The target is a bacterial 4-fold beta flower domain-containing protein.

Target sequence: MSETTLYDRKGRPVAYVVEDGAIHLWTGQAVCYIESDRLYGWNGRHLGWFKDGVLYDGRGLRVGFTRAKCPSATYAEPAKYAKYARYAKYARYAAHAQRPLSTSSSDQDLKDFLQSGKS

Starting nanobody, numbered sequentially along the chain: EVQLVESGGGLVQPGGSLRLSCAASGRTDNIMYGGWYRQAPGKGRELVAGIDGDGSDTGYADSVKGRFTISRDNAKNTLYLQMNSLRPEDTAVYYCAFYKLTEVGGTPKGLQYWGQGTLVTVSS

All structures and binding effects described here are computed, not measured.

## Variant 1

With S56→T, G59→L and T102→I in place, the binder is predicted to underperform the parent sequence. The original residues only graze target K111, T27 and Y75, respectively. The variant has no reliable pose, so crowding by the larger side chains is only a possibility.

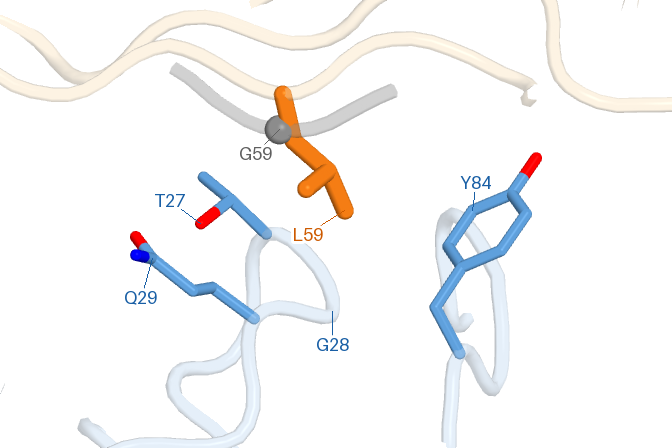
G59→L near target T27, G28, Q29 and Y84, with the old side chain gray, the new one orange and target residues blue. Dashes in these pictures mark polar contacts in a single prediction; the text goes by what most predictions agree on, which may be fewer bonds.

## Variant 2

For G50→D, G59→N and G110→N, predicted binding deteriorates. The CDR2 glycines 50 and 59 lie against target T27, and CDR3 G110 skims target Y75 and A76. Glycine allows close approaches that side chains may obstruct, but no dependable model emerges to test this.

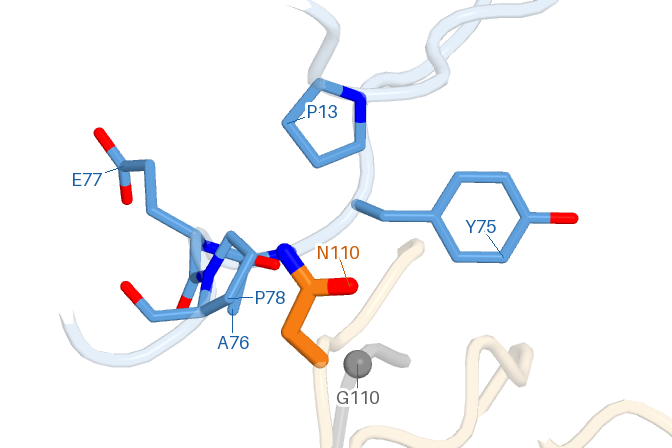
G110→N, overlaid on the parent's pose, near target Y75, A76 and E77.

## Variant 3

Introducing D54→Q and K109→F lowers predicted affinity. In the parent, CDR2 D54 has no steady partner and CDR3 K109 just brushes target Y75. Two charges disappear, but these sparse contacts do not explain the loss, and the variant's placement is uncertain.

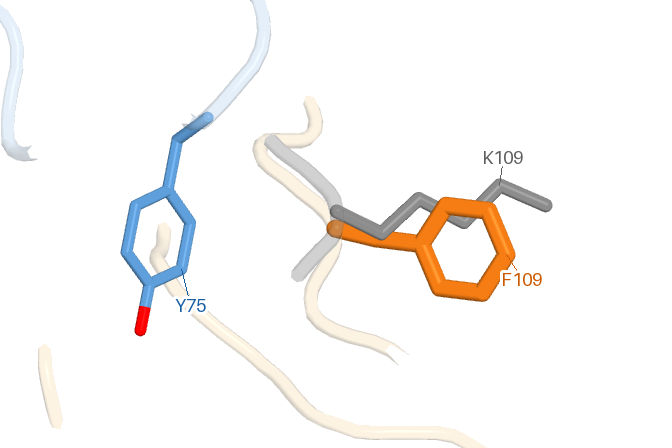
K109→F beside target Y75.

## Variant 4

Carrying I51→G, Y99→I and Q112→W, the binder is expected to fall short of the parent. I51 hardly reaches target T27, but CDR3 Y99 packs against target P13, A76, E77 and P78 and hydrogen-bonds to the A76 backbone. Binder Q112 bonds to the target's A79 backbone. Isoleucine has neither tyrosine's ring nor its hydroxyl, a plausible cost, although the new pose is unresolved.

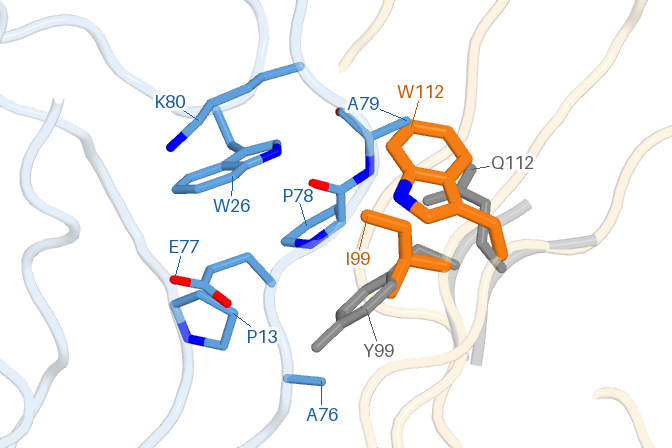
Y99→I and Q112→W, overlaid on the parent's pose, near target P13, A76, P78 and A79.

## Variant 5

With G53→S, D57→N and G105→R, predicted binding improves. Binder positions 53 and 105 make no steady contact before or after. CDR2 D57 hydrogen-bonds to target T27 and Q115, whereas N57 packs against target L25 and Q115 and bonds to Q115 and K118.

An amide both donates and accepts hydrogen bonds, which may suit this polar patch, though the mutation is not tested alone. Elsewhere, binder L47 shifts from target Y84 to A82, and CDR3 loses some packing. This variant becomes the parent sequence.

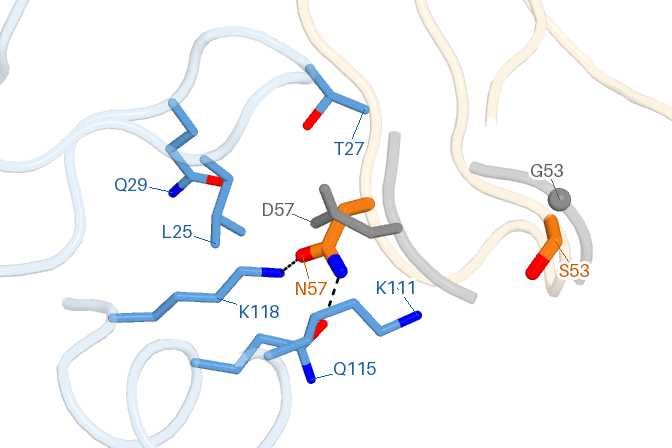
D57→N and G53→S, with target L25, T27, Q115 and K118.

## Variant 6

Introducing M32→Q, N57→T and T102→V sharply reduces predicted affinity and leaves no credible pose. In the parent, CDR1 M32 rests on target R12, while T102 scarcely meets target Y75. Threonine at 57 is shorter than asparagine and may fail to reach target Q115 and K118.

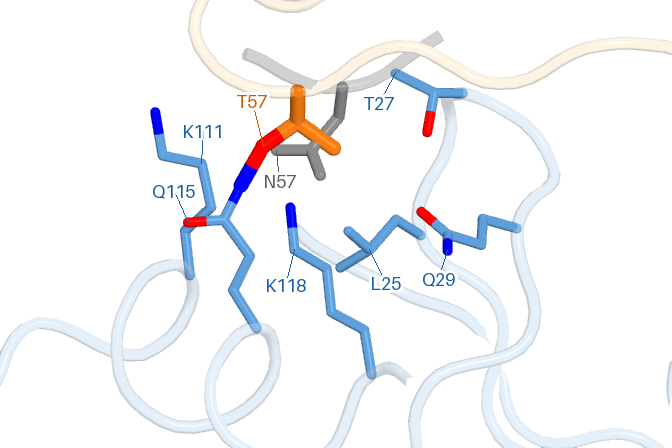
N57→T near target L25, Q115 and K118.

## Variant 7

With Y33→M and E103→W in place, the binder is predicted to do far worse than the parent. CDR1 Y33 hydrogen-bonds to the target's P13 backbone and nestles against target W26, T27, P78 and Y81; E103 only grazes target Y75. No trustworthy pose results, but losing such a well-connected ring is the likelier cause.

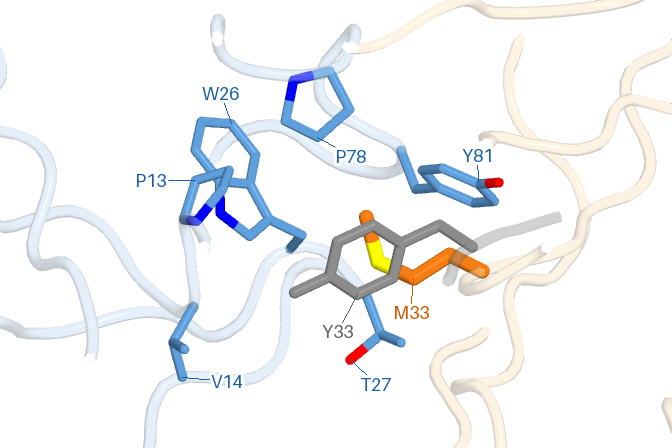
Y33→M among target P13, W26, P78 and Y81.

## Variant 8

For G59→R and Y99→M, predicted binding deteriorates greatly, with no settled pose. Arginine adds bulk where glycine skims target T27 and A82. Methionine cannot reproduce Y99's flat ring against target P13 and P78 or its hydroxyl. Either mutation could be responsible.

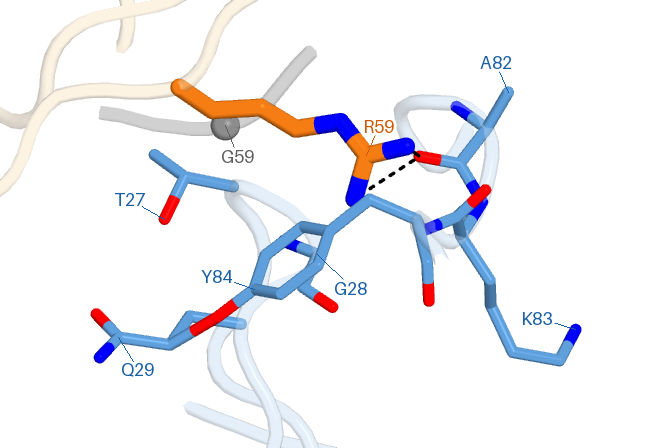
G59→R near target T27, A82 and Y84.

## Variant 9

Introducing G50→F, Y99→M and Q112→Y greatly weakens predicted affinity. Besides removing Y99, the variant puts a ring where G50 lies close to target T27 and Y81, and replaces the glutamine that bonds to target A79 and Y81. The complex cannot be modelled reliably, so these effects remain entangled.

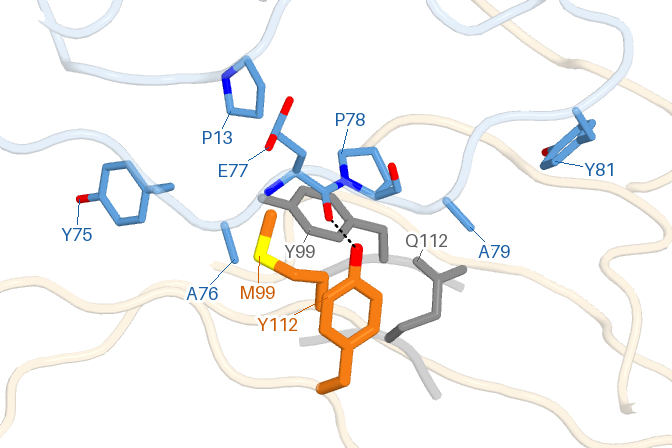
Y99→M and Q112→Y near target P13, P78, A79 and Y81.

## Variant 10

Carrying S56→Y and L101→N, the binder is expected to fall well below the parent. S56 lightly touches target K111, Q115 and K118, while CDR3 L101 packs against target R12 and Y75. Polar asparagine probably suits the arginine's carbon chain and the aromatic ring less well, though the pose is uncertain.

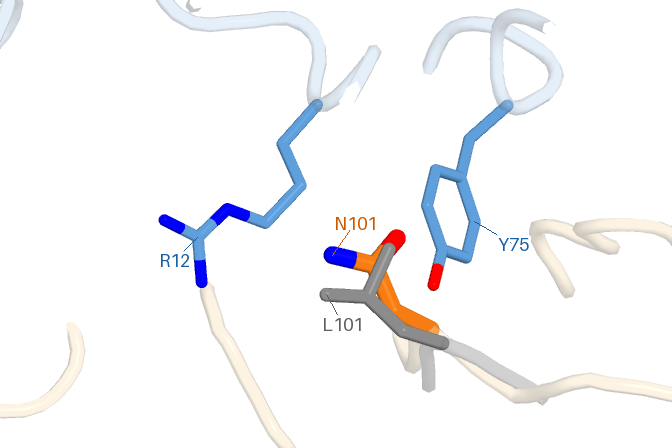
L101→N beside target R12 and Y75.

## Variant 11

With Y33→F, S56→T and P108→I, predicted binding drops steeply and no clear pose remains. Phenylalanine keeps the ring but lacks the hydroxyl for bonding to the target's P13 backbone. Threonine adds a branch near target K111, and isoleucine replaces a rigid CDR3 proline resting on target A73 and Y75. The hydroxyl may matter, but its loss is not isolated.

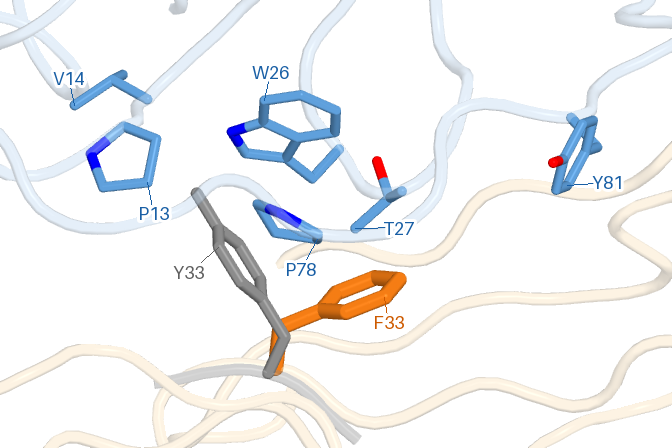
Y33→F near target P13, W26 and P78.

## Variant 12

Introducing S56→T and L101→R markedly decreases predicted affinity. Arginine replaces the leucine that packs on target R12 and Y75, and may be repelled by R12. Without a convincing pose, threonine near target K111 and Q115 remains a suspect too.

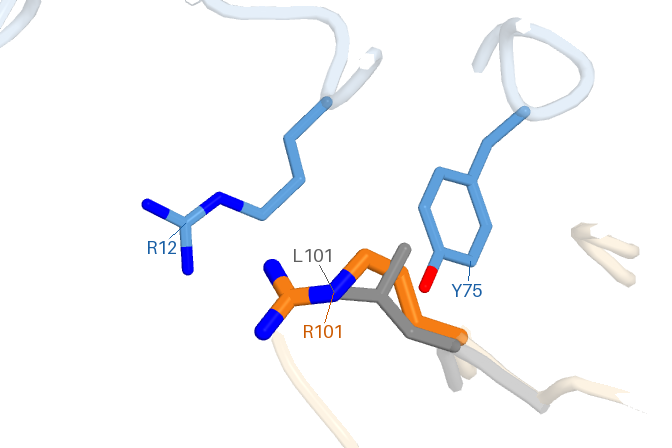
L101→R beside target R12 and Y75.

## Variant 13

With G50→N and S56→Y in place, the binder is predicted to underperform the parent. Both CDR2 positions go from glancing contact to real packing, N50 on target T27 and Y56 on target Q115. The added contacts do not explain the decline; perhaps fitting larger side chains here carries a cost.

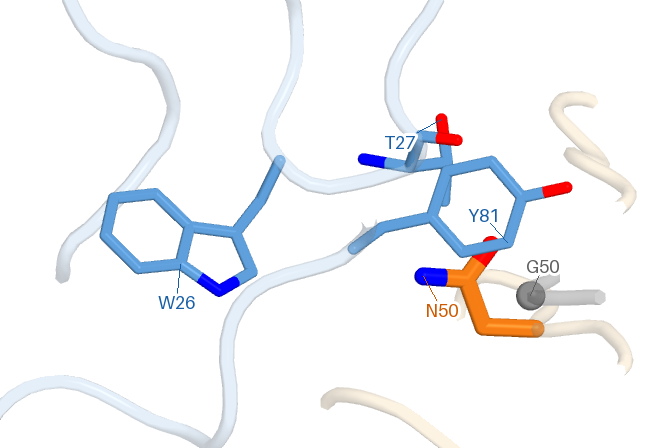
G50→N near target W26, T27 and Y81.

## Variant 14

For D52→T and L111→T, predicted binding improves greatly. CDR2 D52 forms a salt bridge with target K111, and T52 packs against that lysine instead. Binder position 111, in CDR3, has no steady contact either way.

Nearby, binder S56 gains a hydrogen bond to target K111, and N57 gains bonds to target T27 and Q29 while losing K118. Binder L47 leaves target A82. Threonine may let CDR2 settle into a better polar network, although L111→T could contribute indirectly. This variant becomes the parent sequence.

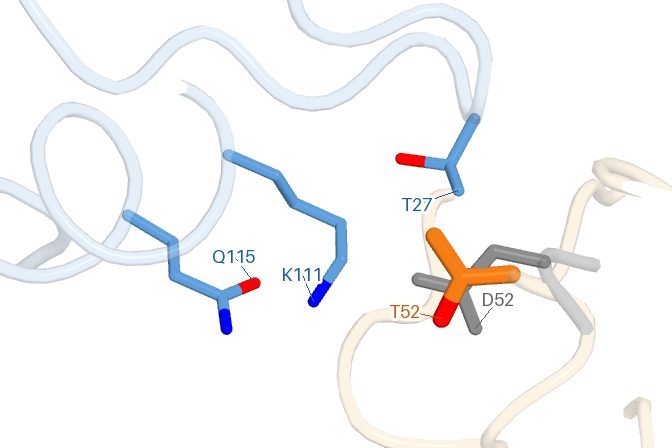
D52→T with target T27, K111 and Q115.

## Variant 15

Introducing Y99→D and L101→I causes a large fall in predicted affinity, with no dependable pose. Aspartate puts a short, charged group where a ring covers target P13 and P78. Isoleucine stays hydrophobic but branches earlier than leucine, which may spoil the fit against target R12 and Y75.

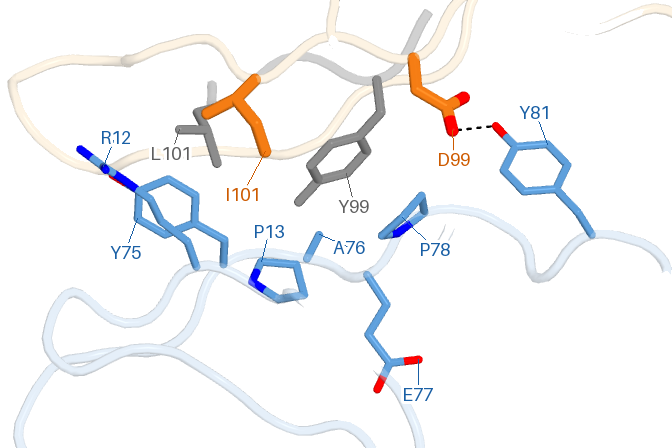
Y99→D and L101→I near target R12, P13, Y75 and P78.

## Variant 16

Carrying G50→V, N57→G and G59→Q, the binder is expected to trail the parent by far. Glycine removes the amide at 57, which bonds to target T27, Q29 and Q115, while the other mutations add bulk beside T27. Both effects could hurt, but the variant cannot be placed with confidence.

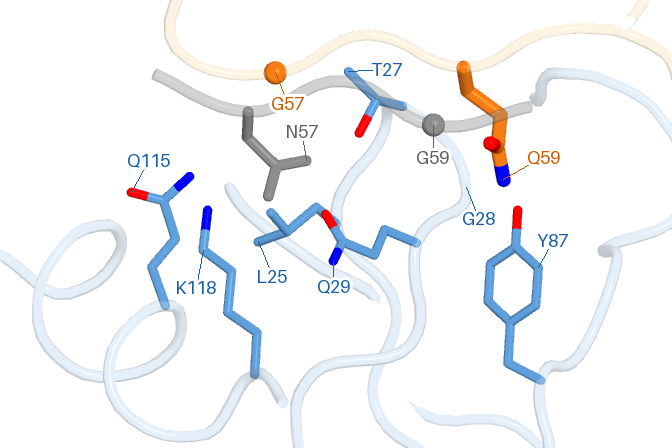
N57→G and G59→Q near target L25, T27, Q29 and Q115.

## Variant 17

With N57→D and P108→R, predicted binding deteriorates sharply. D57 retains contact with target L25 and T27 and forms a salt bridge with K118, but loses the bonds to Q29 and Q115. R108 still packs on target A73 and Y75 and adds bonds to the K10 and A73 backbones.

Meanwhile, binder Y99 gains packing on target E77, but binder K109 loses its backbone bond to target A76 and framework W114 leaves target A79. The new polar contacts apparently fail to offset the disruption to both loops. The parent is retained.

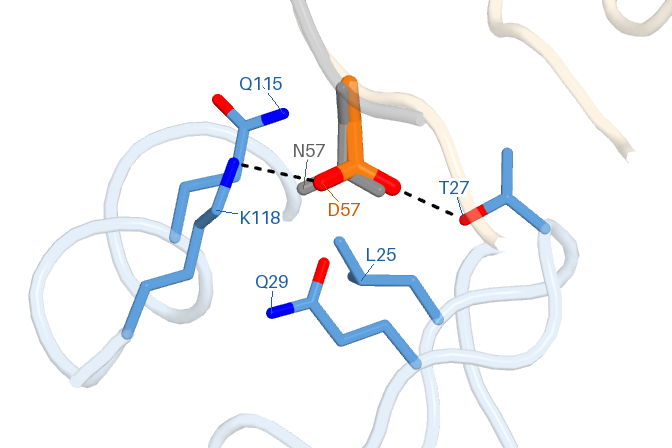
N57→D near target T27, Q29, Q115 and K118.

## What this target wants

The best design is variant 14, which carries D52→T, G53→S, D57→N, G105→R and L111→T. It is predicted to bind far better than the starting nanobody, with moderate confidence in the modelled interface.

Final sequence: EVQLVESGGGLVQPGGSLRLSCAASGRTDNIMYGGWYRQAPGKGRELVAGITSDGSNTGYADSVKGRFTISRDNAKNTLYLQMNSLRPEDTAVYYCAFYKLTEVRGTPKGTQYWGQGTLVTVSS

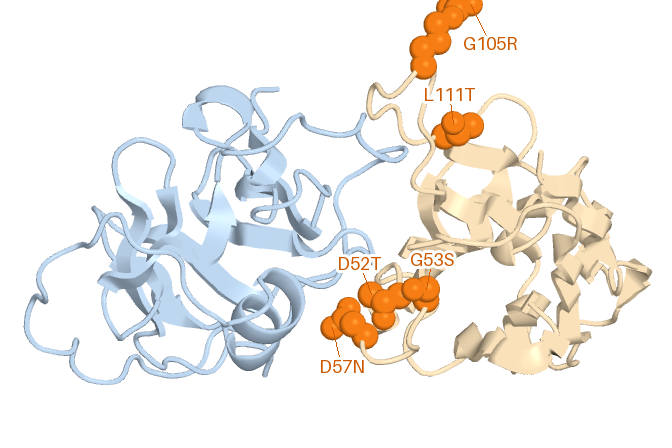
The final complex, with the target pale blue, the binder pale orange and side chains that differ from the start as orange spheres.

The predictions favor tyrosines at binder positions 33 and 99, which pack against target P78 and bond to the target's backbone at P13 and A76, respectively. They also favor L101 and P108 against target Y75, and Q112 at the target's A79 backbone. Framework Y37, R45, L47 and W114 provide further packing around target A79, Y81 and Y84, though they are never varied.

In CDR2, the models prefer compact polar side chains. Binder T52 packs on target K111, D54 forms a salt bridge with it in the final model, and S56 bonds to target K111 and Q115. The binder's N57 amide links target T27, Q29 and Q115.

The predictions argue against adding side chains at binder G50 and G59, enlarging S56, replacing either key tyrosine, or assuming that a salt bridge beats a neutral contact. Because every variant combines mutations, these preferences remain inferences.